User: The target is a DUF433 domain-containing protein from Haliscomenobacter sp.

Target sequence: MLFIALSNNFMDLNKTAMTALQKVEALLSEFTPGERAMLIQKVADGDAQAFLGIEKTLGVCGGSACIIPTRIPVWSLVASKKLGFNDAELLENYPTLRQQDLDNAWNYYLIYQKEIESKMLQNNEA

Starting nanobody, numbered sequentially: QVQLVESGGGLVQAEGSLRLSCLVSGDIDNVFAQGWYRQAPGKQREFVARIYGKSRTEYADSVRGRFTISKDNSKKTLYLQMGSLQPEDTAVYYCRLTIDEPYWGQGTQVTVSS

The predicted pose of the binder on its target:
Amino acid sequence: MLFIALSNNFMDLNKTAMTALQKVEALLSEFTPGERAMLIQKVADGDAQAFLGIEKTLGVCGGSACIIPTRIPVWSLVASKKLGFNDAELLENYPTLRQQDLDNAWNYYLIYQKEIESKMLQNNEA
Amino acid sequence: QVQLVESGGGLVQAEGSLRLSCLVSGDIDNVFAQGWYRQAPGKQREFVARIYGKSRTEYADSVRGRFTISKDNSKKTLYLQMGSLQPEDTAVYYCRLTIDEPYWGQGTQVTVSS
């Protein structure tokens, strides 16, 4: 998988050279507003696997976005939030989670709202 | 792998009571929802009762006040206490558990005679 291979190379680059992220950050001031908008769209259209502590893996959570290394899908956390559970209650219900995992889930939902809402409908219709 | 086995169904007279049990095999950590559904002959499966998280419950209007859902995590068992049973409650009752996706039991028949 591309992210796994990049992660291994990323370890080497962190020791000897600028990371890809650091190189992009150095160039951002040179982008026009239009170029920044295009970059944001390209990042948003990219594969969401293994990003922000969340993966979509065939055979795990039915391929749904899940908090790694857990098998807790983002859609179930969002569904719980909409039912009125707060973060503290969620951490009690899901003892394997940390607050950072919830923050990652909320950020994921902000970006991929339609995906998560579709999964909630698929799993709550009866 | 999660498996659900219902028990406690049977024949009961109107106004009677039954308690259904659903034994869960497998890991029940991270459960989003646990519930009961039923399907009468010739009808679609319908929601009966559900628990979200530790203790938040919901009931279908048709059973509110007569049925009580509960669970015992130490026994990995979900319960449905059915009281004031009526012939309209006759159905196959199914246990449903949602973790990453929904899981269903095989069903247990409940028949309420006049």

Model: All structures and effects described here come from a prediction model, not from measurement, and real binding may differ.

User: The first round swaps G53E and R56H in the nanobody's CDR2. G53 grazes target F85 and N93, while R56 lies against F85 and hydrogen-bonds to L83's backbone. What happens?

Model: A large predicted loss, with no reliable binding pose. Placing a charge near the greasy F85 or shortening the arginine could be responsible.

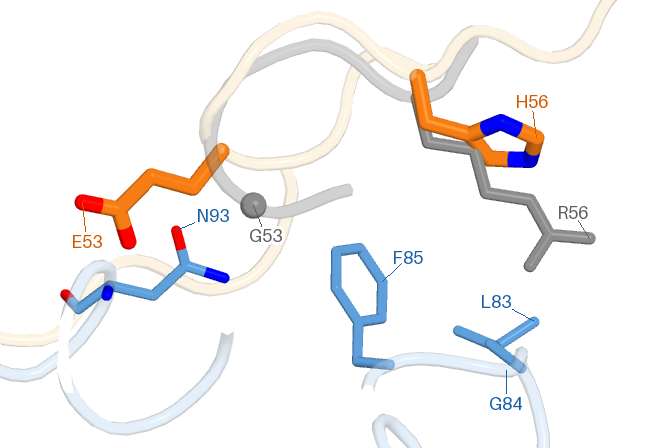
R56H and G53E overlaid on the earlier pose near target L83, F85 and N93, with old side chains gray, new ones orange and target residues blue. Only one of the repeated predictions is pictured each time, with dashes for its possible hydrogen bonds; only those that persist from model to model count as bonds in the text.

User: What about N30S, Y52H and D100W? N30 in CDR1 contacts target I72 and Y94, Y52 contacts L83 and F85, and D100 in CDR3 meets C61 and P73 and salt-bridges R71.

Model: These are predicted to diminish binding. H52 keeps its partners, but S30 loses target Y94. W100 adds a backbone hydrogen bond to target W75 yet cannot form the salt bridge, which may contribute.

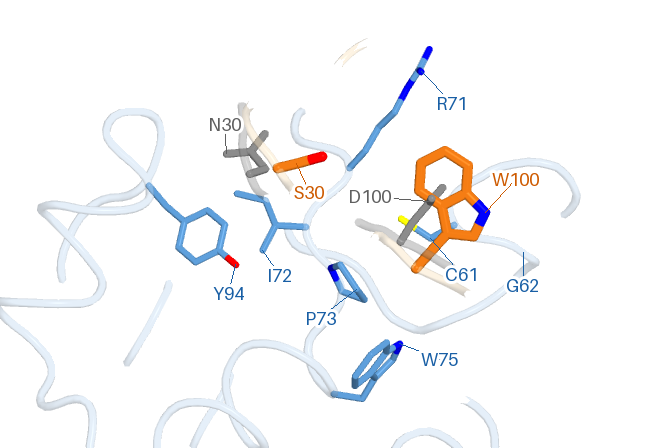
D100W and N30S near target R71, I72, W75 and Y94.

User: And I99Y, where the CDR3 isoleucine only brushes target P73 and W75?

Model: A predicted gain makes this the incumbent. Y99 itself just skims target R71 and P73, but binder N30 gains contact with P95 and hydrogen bonds to the N93 and T96 backbones. The benefit may be indirect, through how CDR1 settles.

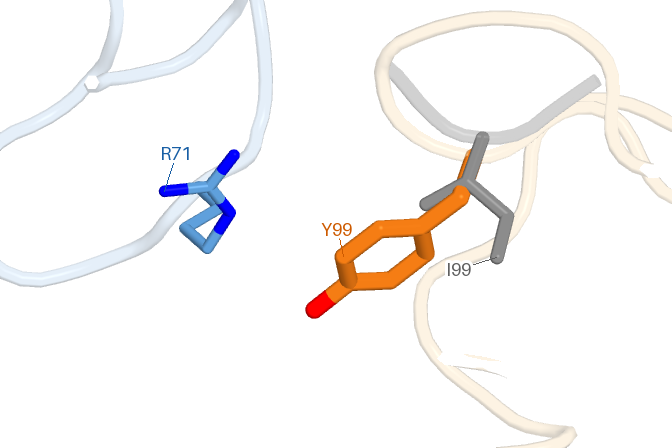
I99Y beside target R71.

User: Next come F32Y, R50I and Y52I. F32 in CDR1 rests on target W75, S76, A79 and L83, R50 hydrogen-bonds to A126's backbone, and Y52 covers L83 and F85.

Model: Expected affinity drops sharply, and no dependable pose emerges. Two aromatics facing a largely hydrophobic patch change together, a plausible cause, though R50I may also matter.

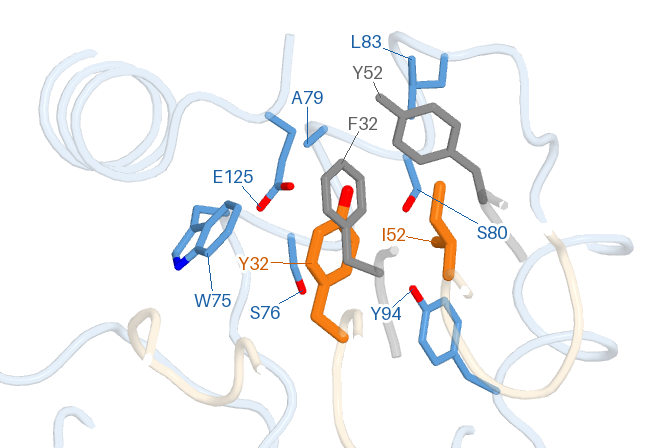
F32Y and Y52I near target W75, A79 and L83.

User: How do N30K and R96W fare? N30 nestles against target I72 and N93 through T96, while R96 in CDR3 hardly reaches A126.

Model: The predicted loss is large, leaving the pose uncertain. Lysine may not fit asparagine's hydrogen-bonded niche, but the bulky tryptophan could equally be at fault.

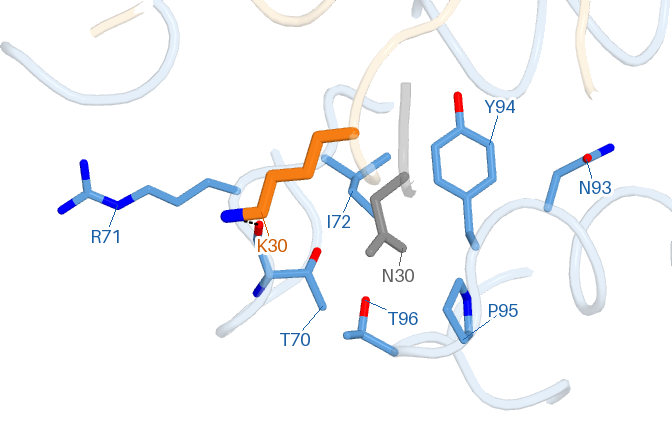
N30K near target I72, N93, Y94 and T96.

User: What does F32W do alone, where phenylalanine sits on target W75, S76, A79 and L83?

Model: It is expected to reduce affinity. W32 keeps those partners and adds target S80, so the contacts don't explain the loss; perhaps the bigger ring fits less comfortably.

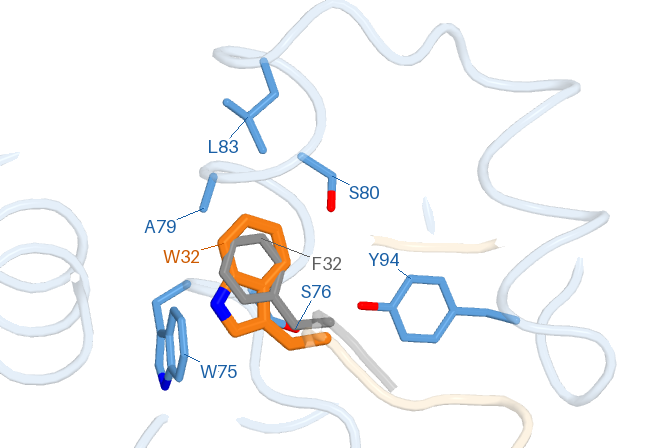
F32W among target W75, S76, A79, S80 and L83.

User: Consider Y52M, T98P and D100R. Y52 touches target L83 and F85, T98 leans on W75, and D100 pairs with R71.

Model: Predicted binding falls steeply, with no trustworthy pose. R100 would face target R71 with a like charge, and proline could distort CDR3, but neither effect is isolated.

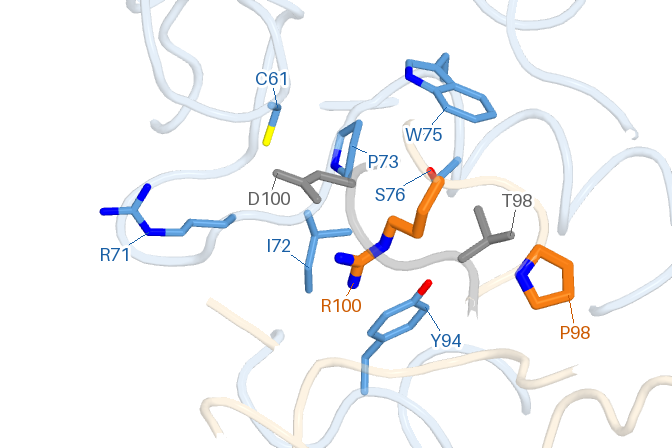
D100R and T98P near target R71, P73 and W75.

User: And Y52I with Y99N? Y52 lies on target L83 and F85, and Y99 skims R71 and P73.

Model: That is a predicted loss. I52 retains both partners, but binder D29 and N30 leave target P95, and N30 loses its backbone bond to N93. Removing Y99 may undo its indirect benefit.

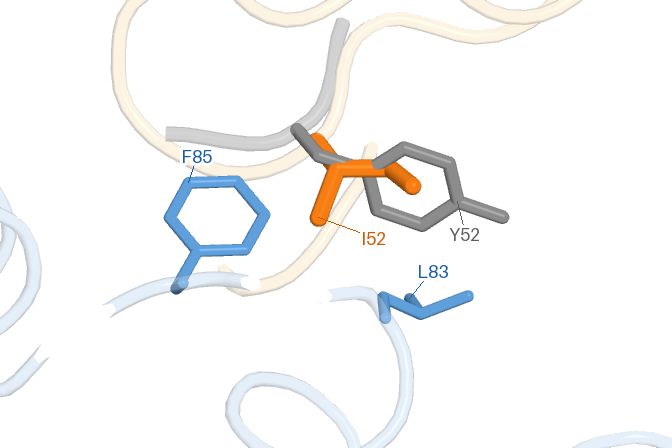
Y52I against target L83 and F85.

User: Now G53M and D100F. G53 scarcely meets target F85 and N93; D100 contacts C61, P73 and R71.

Model: Together they are predicted to diminish binding. M53 reaches target F85, L90, N93 and Y94, showing there is room here. However, F100 touches only C61 and G62, and the lost salt bridge and loosened CDR1 may outweigh the new packing.

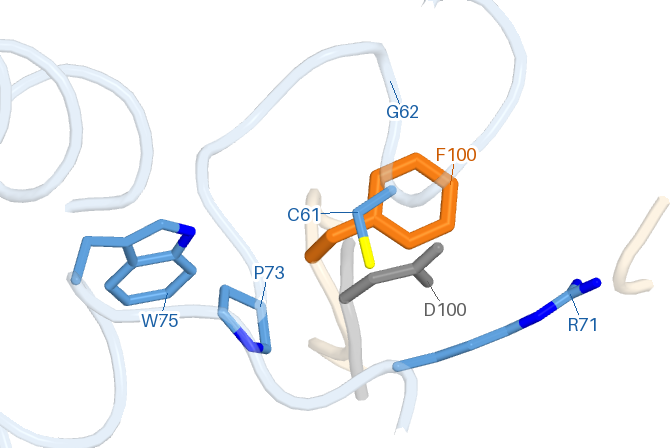
D100F near target C61, G62 and R71.

User: What of Y99L and E101Y? Y99 lightly touches target R71 and P73, and E101 grazes N123.

Model: They are expected to reduce affinity greatly. Both new residues remain peripheral, and CDR1 again slips from target P95, but the contacts don't account for so large a drop.

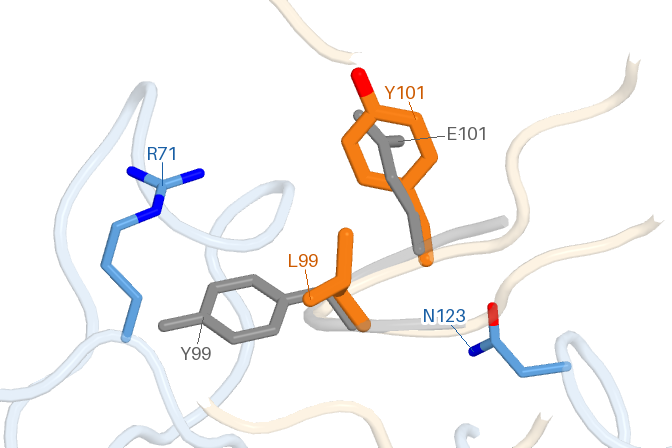
Y99L and E101Y with target R71 and N123.

User: This round combines R50K, G53Y and Y99K. R50 bonds to target A126's backbone, G53 brushes F85 and N93, and Y99 skims R71 and P73.

Model: The trio is predicted to boost binding and becomes the incumbent. Y53 fits against target S80, F85, L90, N93 and Y94, hydrogen-bonding to S80 and Y94, while both lysines make only glancing contact. CDR1 loses its hold on P95, so a ring with a polar tip filling this pocket is the likeliest benefit, though it is not isolated.

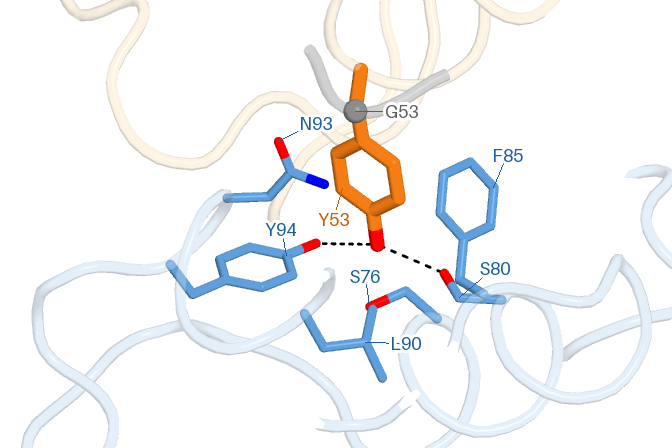
G53Y among target S80, F85, L90, N93 and Y94.

User: Then K50R, Y52G and Y53E? K50 grazes target N124, Y52 covers L83 and F85, and Y53 occupies the pocket by L90.

Model: A heavy predicted loss follows, without a credible pose. Stripping both rings from around target F85 and introducing a charge probably undermines CDR2's grip.

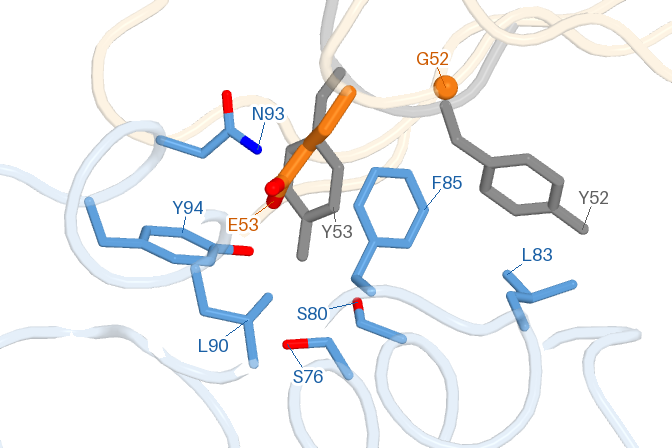
Y53E and Y52G overlaid on the earlier pose near target L83, F85 and L90.

User: How about R56L and R96L? R56 engages target F85, E89 and L83's backbone; R96 hydrogen-bonds to N123's backbone.

Model: These are predicted to diminish binding severely, and the pose is unresolved. Leucine side chains offer neither hydrogen bonds nor charge, though which arginine matters more is unclear.

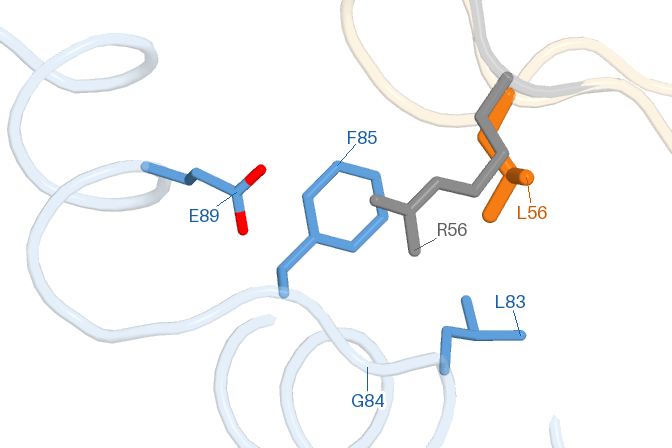
R56L overlaid on the earlier pose near target L83, F85 and E89.

User: Suppose the swaps are K50R, Y53G and K54I. K50 and K54 barely reach target N124 and N93 respectively, while Y53 fills its pocket.

Model: The result is a large predicted loss. I54 gains contact with target E92 and N93, but G53 vacates the pocket, R50 finds no stable partner, and binder D100 loses its bridge to R71. This supports, without proving, the importance of Y53.

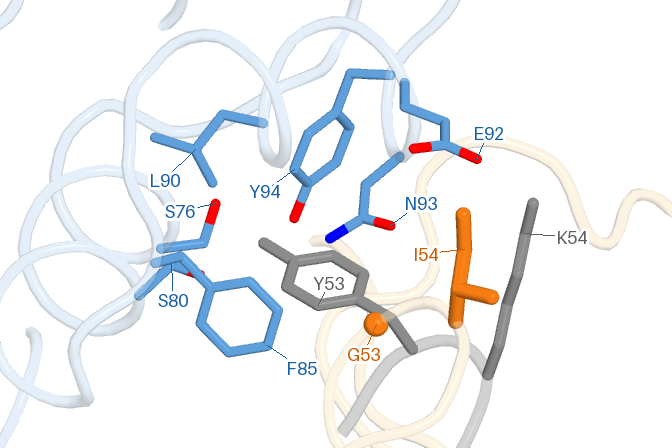
Y53G and K54I near target F85, L90, E92 and N93.

User: What about D29V in CDR1 and S55T in CDR2, where neither residue has a lasting target contact?

Model: They are expected to enhance affinity, giving a new incumbent. Neither V29 nor T55 steadily touches the target, so contacts offer no explanation. These branched side chains might influence loop shape.

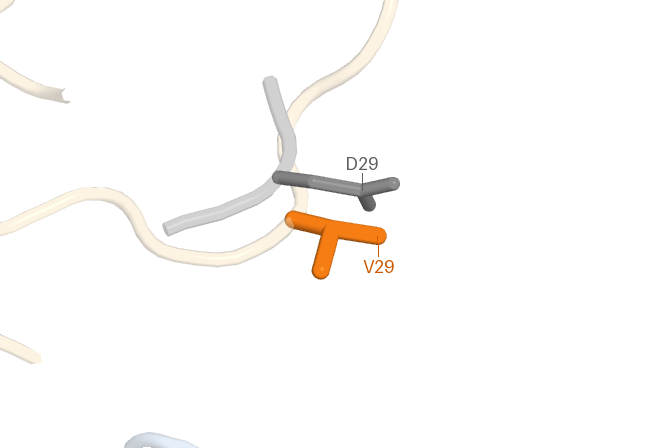
D29V, with no target residue close enough to draw.

User: And F32Q, with F32 now against target W75, S76 and E125?

Model: A predicted loss. Q32 hydrogen-bonds to target S80 and S76's backbone but gives up W75, suggesting that polar bonds cannot replace the ring's packing.

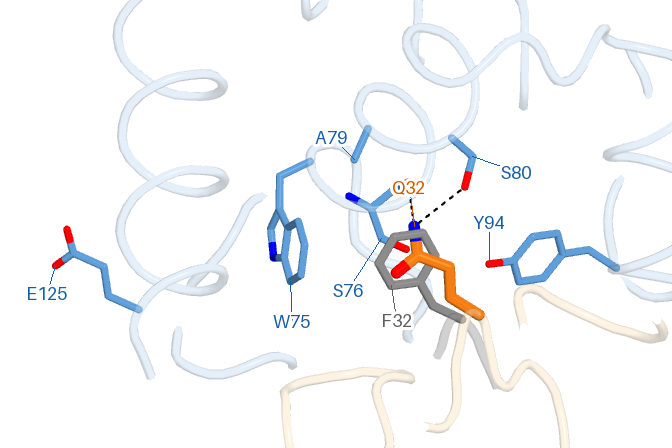
F32Q near target W75, S76 and S80.

User: What does K50N do, given that K50 now salt-bridges target E125?

Model: Predicted binding is essentially unchanged, and the incumbent stays. N50 has no steady partner and binder Y52 also releases E125, while F32 gains target L83. The salt bridge appears dispensable, perhaps offset by such adjustments.

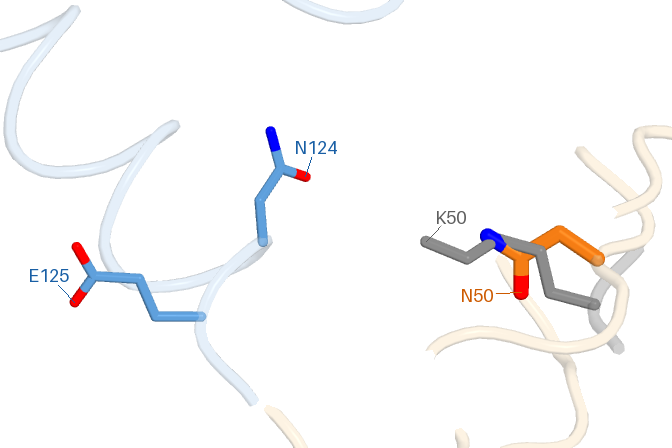
K50N near target N124 and E125.

User: And F32R, replacing the ring that meets target W75, S76 and E125?

Model: It is expected to reduce affinity substantially. R32 bonds to target S76 and S80 and salt-bridges E125, yet loses W75. As with glutamine, added polar contacts seem a poor trade for hydrophobic fit.

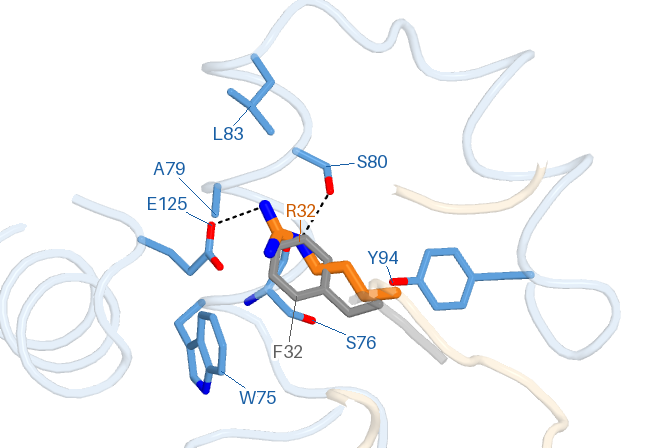
F32R near target W75, S76, S80 and E125.

User: Which design is best overall?

Model: The incumbent carrying D29V, R50K, G53Y, S55T and I99K, a large predicted gain over the start.

Final sequence: QVQLVESGGGLVQAEGSLRLSCLVSGDIVNVFAQGWYRQAPGKQREFVAKIYYKTRTEYADSVRGRFTISKDNSKKTLYLQMGSLQPEDTAVYYCRLTKDEPYWGQGTQVTVSS

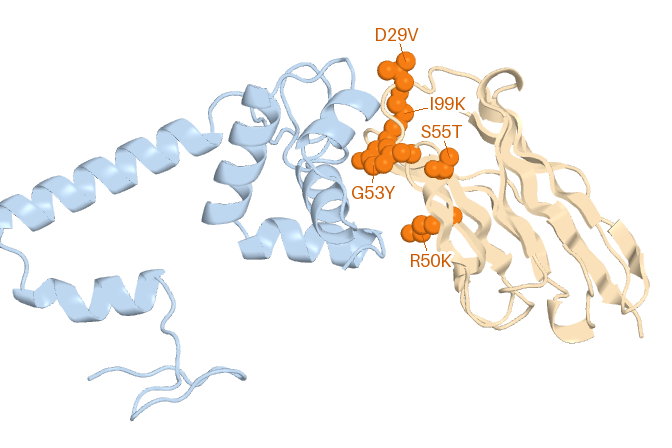
The final complex, with the target pale blue, the binder pale orange and side chains differing from the start as orange spheres.

User: What does this target want from a binder?

Model: The predictions favor an aromatic core: phenylalanine at binder position 32 against target W75 and S76, Y52 over L83 and F85, and Y53 in the pocket by L90, hydrogen-bonding to S80 and Y94. Around it, they favor keeping R56 at target L83's backbone, N30 against I72 and Y94, T98 on W75, and D100 by C61, although its salt bridge to R71 does not persist in the final model. Support for these positions, apart from 32, comes from combined swaps.

Position 50 tolerates lysine or asparagine, and peripheral changes at 99, or at 29 and 55 together, can help. The predictions argue against enlarging F32 or making it polar, removing the CDR2 rings, putting glutamate at 53, or replacing both R56 and R96 with leucine. Extra contacts alone do not ensure a predicted gain.